Client: My target is a nucleotidyltransferase domain-containing protein from a Planctomycetota bacterium. How can a small helical binder suit a site that mixes acidic residues, arginines and exposed hydrophobic side chains?

Target: MYMKEFSTELLNEITKRLAESIHPERIYLFGSHAAGNADDDSDVDLLAVVPDTDRSTREIAIEGRSSLSDFLISFDLIVCTKSQFDRYVDVKNTIMNEVLCDGRLVYGS

Starting minibinder: MTEKEIQSMLFQLWKILRKERREKLKEIGGKRAEELEDLWIQLNEAQINQDFERAAKVAKKMVKIILS

Here is the predicted structure of the unmutated complex.
């Protein structure tokens, strides 16, 4: 099923697909959709935190993006491990800090 | 430049490139779009790891595509 508009239903389907594909511990929504100032052209910006692994986060990001390839909406997926997130979440000028400060948790804990 | 100054500069560049990537993808498709997206994934990985040398190299490649 292709969904064209951002909605709670779309977000729930995206997180379900990512959970099944890359098995994150949690997913954050960030960017304009999290801030409430998105327009029709805005990406759905997601950061997935996965368990620590020897697999590269690049490979995991490619897998996650592939699992969403049949959606018609524009999205961006960033993947980090739990250790990467925890190391930098309190460090200004990092992706992890920006996501914690400006985003919201949409899957897991 | 100090390490903190480099970190701050590269994070601001990441924020700019995130926006510029989205705009450029509206104009291009095919192999160029795939290359830009691959570079974006690489840049995210470098930024997450605080690998500033790699982040700078990848950002330069992205700028070339965006300005082409």
């Amino acid at each position: 099923m292709y969904m064209k508009e951002f909605s709670t239903e779309l977000l729930n389907e995206i997180t379900k697909r990512l959970a099944e594909s890359i098995h994150p511990e949690r997913i954050y929504l960030f960017g304009s959709h999290a801030a409430g100032n998105a327009d029709d052209d805005s990406d759905v910006d997601l950061l997935a935190v996965v368990p620590d692994t020897d697999r590269s986060t690049r490979e995991i990001a490619i897998e996650g993006r592939s699992s969403l390839s049949d959606f018609l909406i524009s999205f961006d997926l960033i993947v980090c491990t739990k250790s990467q997130f925890d190391r930098y979440v309190d460090v200004k000028n990092t992706i992890m800090n920006e996501v914690l400060c400006d985003g919201r948790l949409v899957y897991g804990s | 430049m100090t390490e903190k100054e480099i970190q701050s500069m590269l994070f601001q560049l990441w924020k700019i490139l995130r926006k510029e990537r989205r705009e450029k993808l509206k104009e291009i498709g095919g192999k160029r779009a795939e290359e830009l997206e691959d570079l974006w994934i690489q840049l995210n990985e470098a930024q997450i790891n605080q690998d500033f040398e790699r982040a700078a190299k990848v950002a330069k490649k992205m700028v070339k595509i965006i300005l082409s």

Consultant: It has to cover the greasy surface while giving nearby charges suitable partners. Every structure and outcome here is computed, with nothing measured in a lab. Each design modifies the best so far, the parent sequence, and all replacements are in the binder.

Client: What about I41L and Q42S, in the second helix? Both original residues lie against target Arg58, and the isoleucine also meets Arg65.

Consultant: This design is predicted to bind more tightly and becomes the parent sequence. Leucine additionally reaches target Ile62, while serine hydrogen-bonds to Arg58. Either better hydrophobic fit or the polar bond could be responsible.

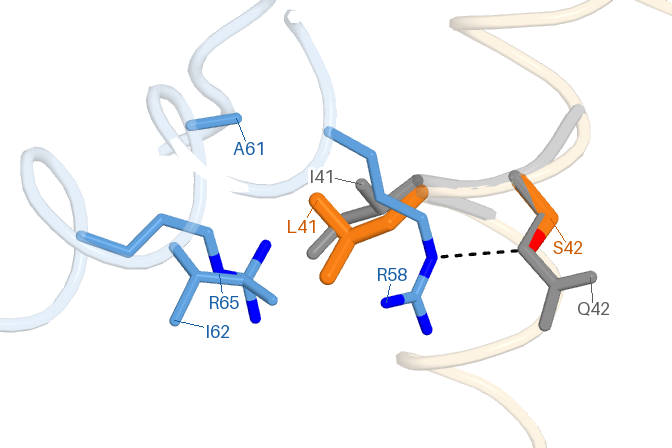
I41L and Q42S near target Arg58, Ile62 and Arg65, with old side chains gray, new ones orange and target residues blue. These views use one predicted model apiece and draw its polar contacts as dashes; the text counts only contacts that most of the models share.

Client: And R18Q with N49R? The first-helix arginine touches target Phe30 and pairs with Asp45; the asparagine hydrogen-bonds to Gln84.

Consultant: The ranking hardly moves, so the parent sequence stays. Glutamine hydrogen-bonds to target Asp45, perhaps compensating for the salt bridge, while the new arginine only grazes Gln84 and Tyr88.

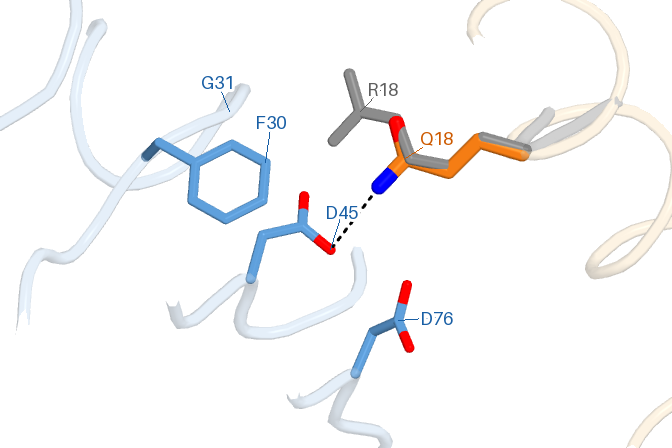
R18Q beside target Phe30, Asp45 and Asp76.

Client: How do F11L and R21K fare, in the first helix? Phenylalanine covers target Asn93, Thr94, Ile95 and Glu98; arginine pairs with Asp43 and Asp76.

Consultant: The modelled interaction gets weaker. Leucine retains only target Asn93, and lysine scarcely reaches Asp43. Either loss could matter.

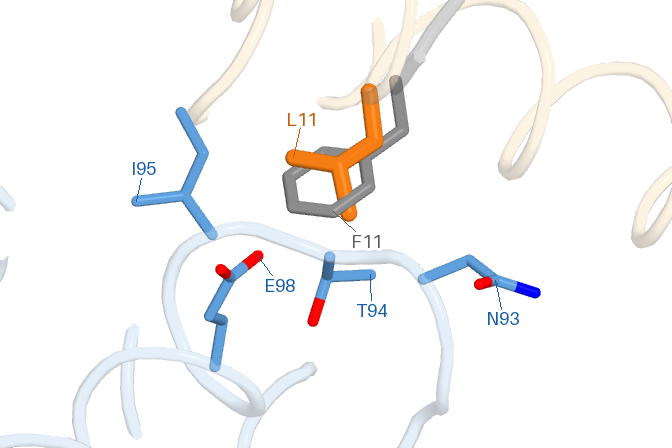
F11L beside target Asn93, Thr94, Ile95 and Glu98.

Client: Suppose that ring changes through F11A, alongside Q50R, where the binder's loop meets target Tyr88?

Consultant: That ranks lower. Arginine still meets target Tyr88, but alanine touches only Asn93, suggesting the missing ring is the cost.

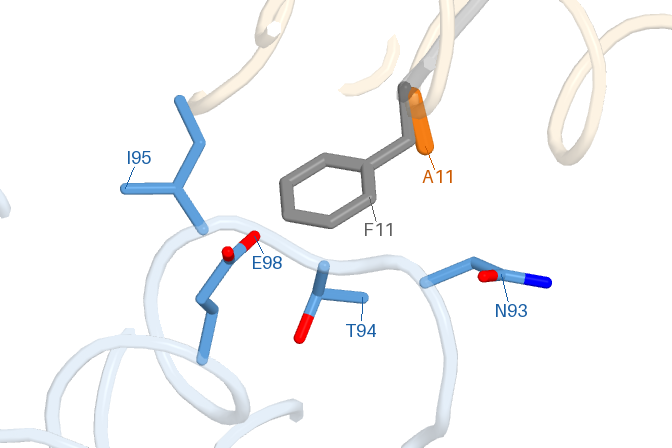
F11A near target Asn93 and Ile95.

Client: What of F11K at that same patch, with S8A, whose serine just brushes target Asn93?

Consultant: It is inferior by the score. Both new residues touch target Asn93, and lysine pairs with Glu98 but misses Thr94 and Ile95. A salt bridge seems a poor substitute for the ring's packing.

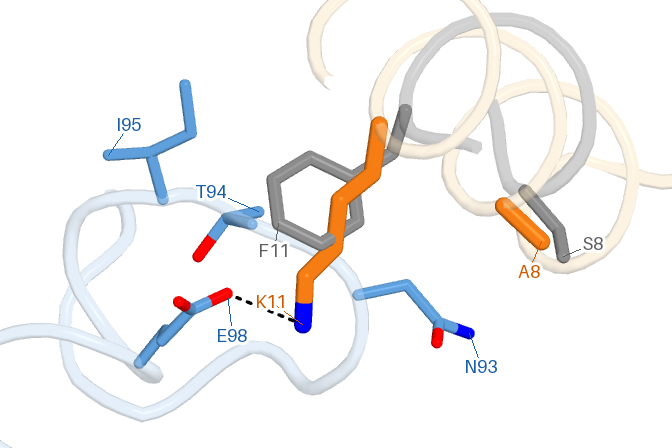
F11K and S8A near target Asn93 and Glu98.

Client: Consider R18Q with D38N. The arginine forms a salt bridge with target Asp45, the second-helix aspartate with target Arg58.

Consultant: Predicted binding is about the same. Glutamine hydrogen-bonds to target Asp76, and asparagine barely reaches Arg58, so neither bridge looks essential.

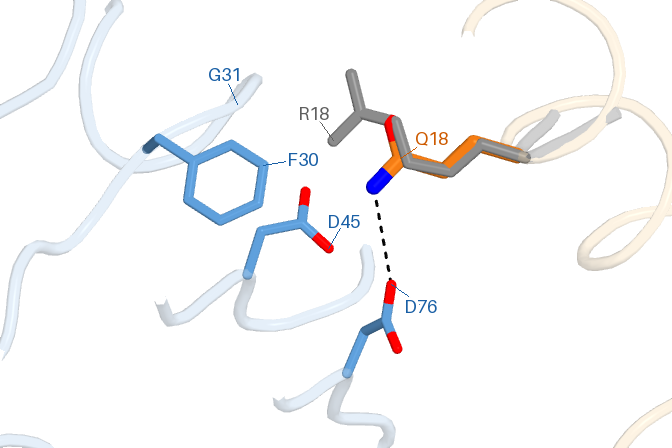
R18Q near target Asp45 and Asp76.

Client: And E37D with I48M, in the second helix? Glutamate pairs with target Arg65; isoleucine nestles among Ile78, Cys80, Gln84, Ile95 and Met96.

Consultant: By the model, this is less likely to bind. Aspartate keeps the bridge, but methionine loses target Ile78 and Gln84. A flexible, unbranched chain may fit less well, though its effect isn't isolated.

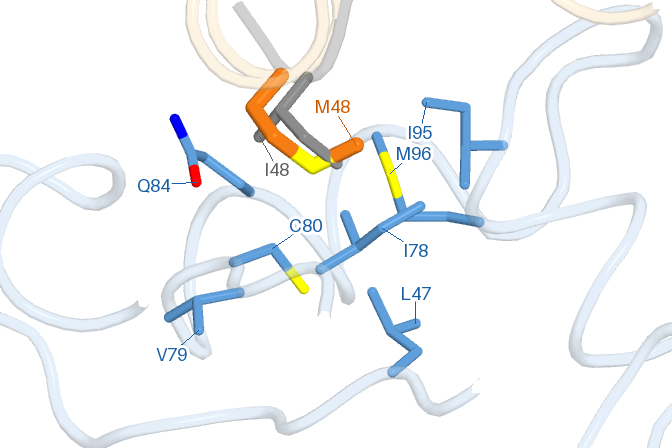
I48M among target Ile78, Cys80, Gln84, Ile95 and Met96.

Client: What happens with F11L and L41I? The ring spans the patch around target Ile95, and leucine meets Arg58, Ile62 and Arg65.

Consultant: The design ranks lower. Binder Leu11 misses target Thr94 and Ile95, and binder Ile41 misses target Ile62. Both probably give up useful hydrophobic contact.

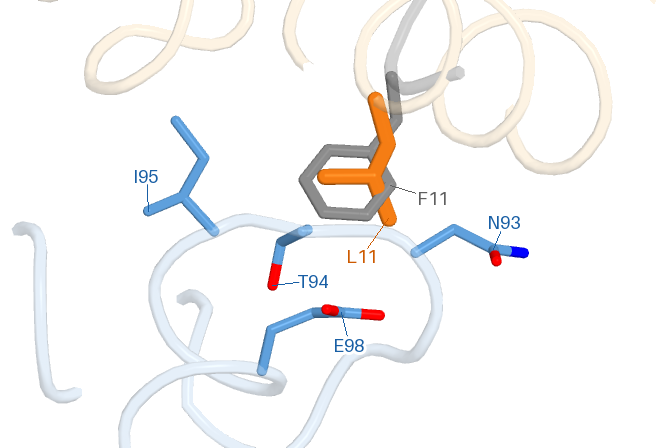
F11L facing target Thr94, Ile95 and Glu98.

Client: How about R22K and R32A? Binder Arg22 bonds to the backbone of target Asp41 and pairs with Asp43; binder Arg32 has no lasting target contact.

Consultant: It scores level with the parent sequence. Lysine bridges to target Asp43 and Asp45, plausibly an even trade, and alanine stays clear of the target.

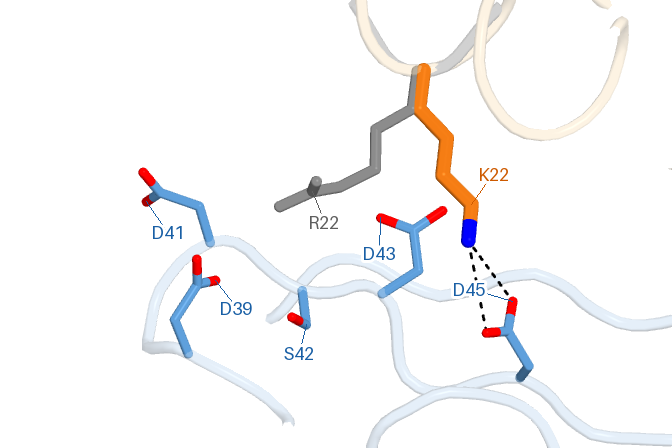
R22K near target Asp41, Asp43 and Asp45.

Client: And Q7R with R18K, in the first helix? Glutamine hydrogen-bonds to the backbone of target Lys92; arginine meets Phe30 and Asp45.

Consultant: The modelled interaction gets stronger, and both replacements join the parent sequence. Binder Arg7 lies against target Val91 and Asn93, while lysine keeps the Asp45 bridge. The added packing along that target loop may explain the gain, but neither replacement appears alone.

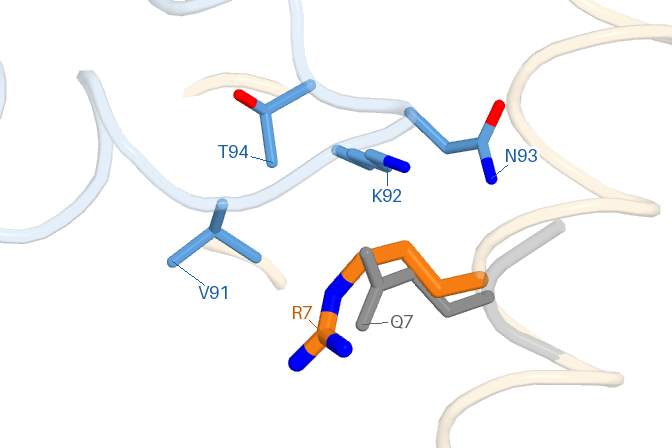
Q7R beside target Val91, Lys92 and Asn93.

Client: What about R7K and R21L? The first arginine rests on target Val91 and Asn93, and the second pairs with Asp43.

Consultant: This is predicted to bind more weakly. Lysine keeps only target Asn93, and leucine finds no steady partner, so lost packing and lost charge pairing may both contribute.

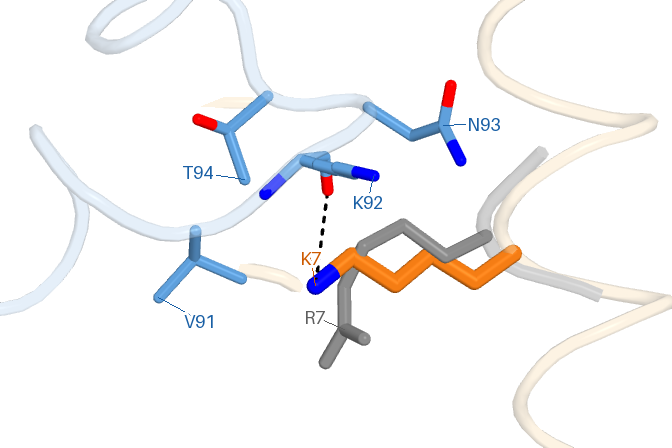
R7K near target Val91 and Asn93.

Client: And R22Y with L41S? Arginine now touches target Asp43, while leucine spans Arg58, Ile62 and Arg65.

Consultant: By the score, it is inferior. Tyrosine touches target Asp43 and bonds to the Asp41 backbone, but serine keeps only Arg58. It is probably too small and polar to cover that surface.

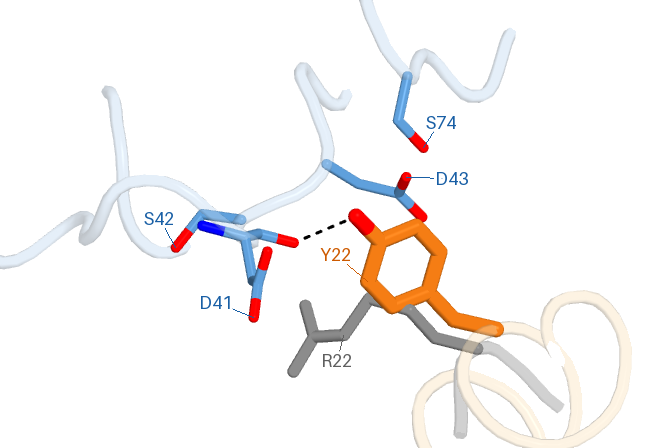
R22Y beside target Asp41, Ser42 and Asp43.

Client: Take Q12M and W40F. Glutamine skims target Asn93; the second-helix tryptophan lies against Asp76 and hydrogen-bonds to it.

Consultant: The prediction is essentially unchanged. Methionine makes no steady contact, and phenylalanine, lacking a donor, only grazes target Asp76. Binder Lys18 now pairs with that aspartate, possibly compensating.

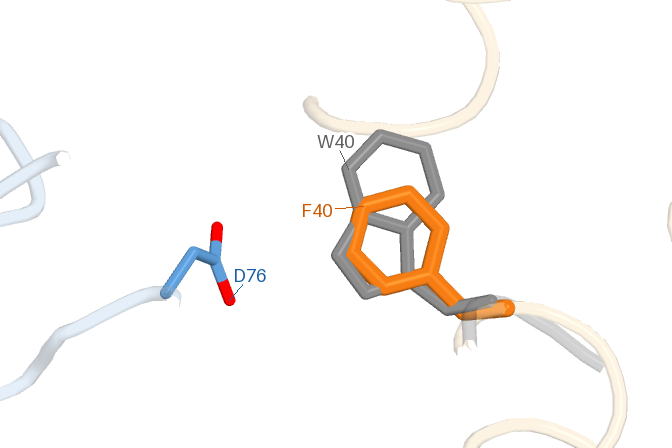
W40F beside target Asp76.

Client: What if that glutamine changes through Q12A, with L41F against target Arg58, Ile62 and Arg65?

Consultant: It ranks about equally. Alanine has no steady partner, while phenylalanine keeps leucine's contacts and adds target Ala61. There seems to be room for a larger hydrophobe, without clear benefit.

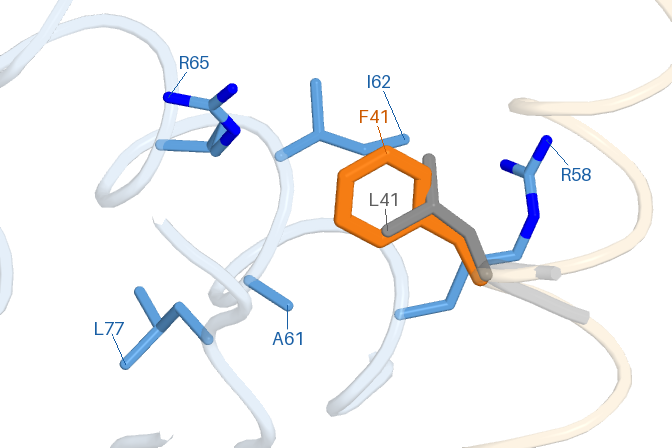
L41F among target Arg58, Ala61, Ile62 and Arg65.

Client: And S8Q with F11L? Serine brushes target Asn93, at the edge of the patch under the ring.

Consultant: The model makes binding less likely. Both new residues touch target Asn93 and leucine reaches Glu98, but its failure to cover Thr94 and Ile95 is again the likely cost.

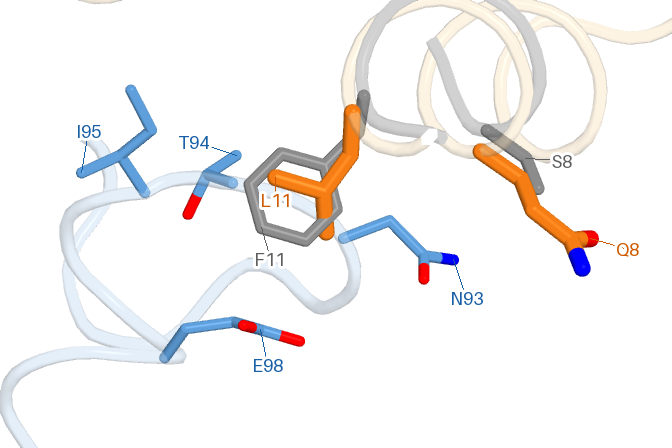
F11L and S8Q near target Asn93, Ile95 and Glu98.

Client: How do R7K and K26A do? Arginine lies on target Val91 and Asn93; the first-helix lysine pairs with Asp41.

Consultant: Together they rank lower. Neither new residue holds a steady contact. Both designs carrying R7K fall back, hinting that charge alone cannot replace arginine there, although each also loses a salt bridge.

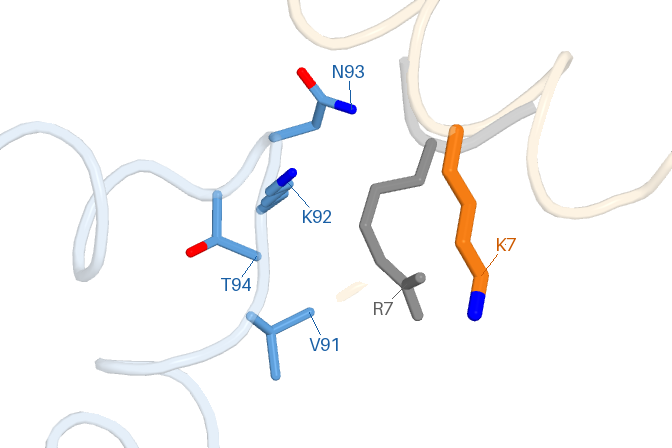
R7K beside target Val91, Lys92 and Asn93.

Client: What about F11R and R21A, replacing the ring over target Ile95 and the arginine paired with Asp43?

Consultant: The modelled interaction gets far weaker. Binder Arg11 still touches target Asn93, Thr94 and Ile95 and pairs with Glu98, while alanine contacts nothing steadily. Elsewhere, binder Glu37 loses target Arg65, and binder Ile48 loses target Ile95. A charge over hydrophobic surface may unsettle the wider interface.

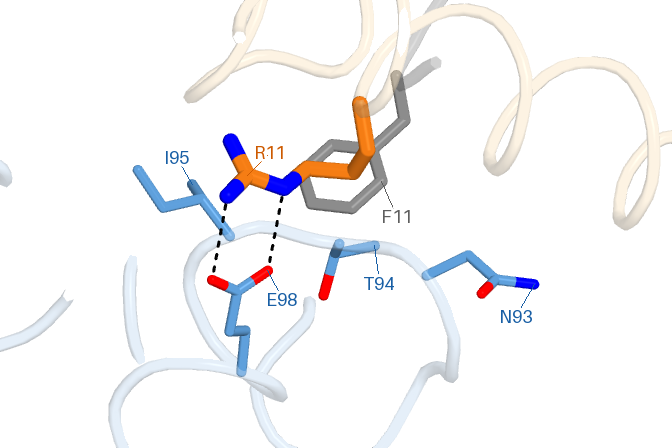
F11R near target Asn93, Ile95 and Glu98.

Client: And Q12N with I48V? Glutamine skims target Asn93, and isoleucine sits in the cluster around Cys80.

Consultant: There is little change by the score. Asparagine has no steady contact; valine keeps target Cys80, Gln84 and Met96 but loses Ile78 and Ile95. Contacts alone don't explain the contrast with methionine, though a compact, branched shape might.

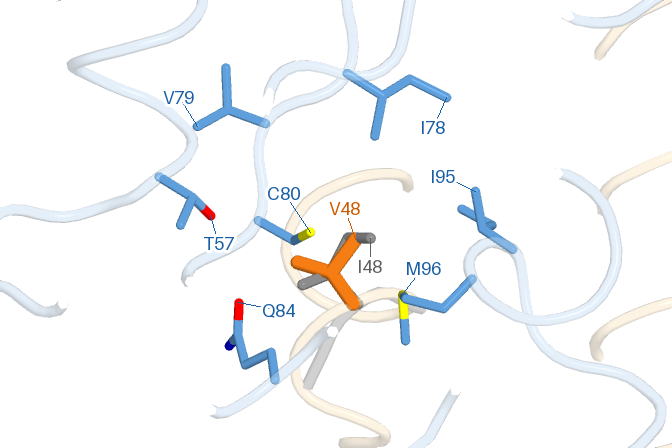
I48V among target Ile78, Cys80, Gln84 and Met96.

Client: What of F11Y and R22E? The ring covers target Asn93 through Ile95 plus Glu98, and arginine touches Asp43.

Consultant: Predicted binding holds steady. Tyrosine rests on target Asn93 and Thr94 and hydrogen-bonds to Glu98, suggesting another aromatic ring can serve. Glutamate sits near target Asp43 and Asp45 with no evident net penalty, despite the like charges.

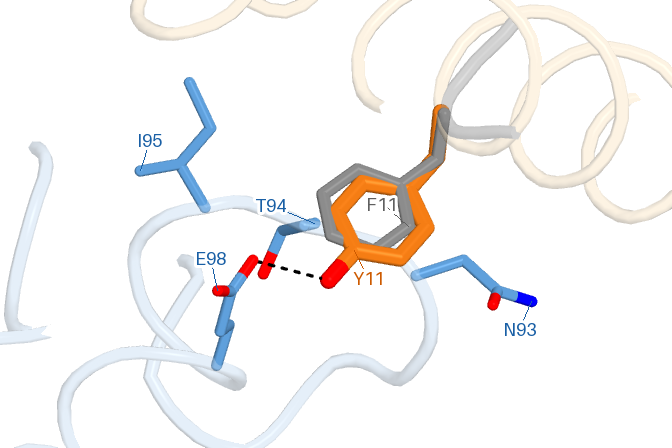
F11Y beside target Asn93, Thr94 and Glu98.

Client: Which design is best overall?

Consultant: The one carrying Q7R, R18K, I41L and Q42S. It ranks far higher than the start, and its interface is confidently predicted.

Final sequence: MTEKEIRSMLFQLWKILKKERREKLKEIGGKRAEELEDLWLSLNEAQINQDFERAAKVAKKMVKIILS

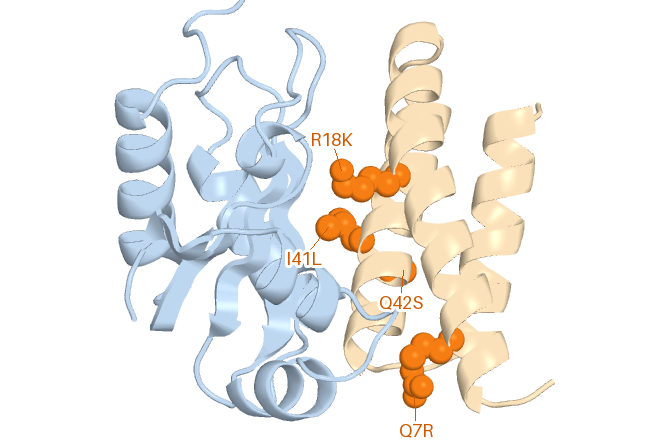
The final complex, with the target pale blue, the binder pale orange and side chains that differ from the start as orange spheres.

Client: So what does this target want from a binder?

Consultant: The predictions most consistently favor an aromatic ring at binder position 11, over the patch around target Asn93 and Ile95. They also favor arginine at binder position 7, leucine or phenylalanine at 41 to reach target Ile62, and isoleucine or valine at 48. Binder Trp14 covers target Ile78 and Ile95, though its importance is untested.

The polar contacts look more forgiving: binder positions 18, 22 and 38 tolerate changes of charge. Keeping binder Arg21 near target Asp43 is prudent, since every design replacing it ranks lower. Because the replacements come in pairs, these preferences are inferences, but the predictions argue against aliphatic or positively charged residues at binder position 11, lysine at 7, serine or isoleucine at 41, and methionine at 48.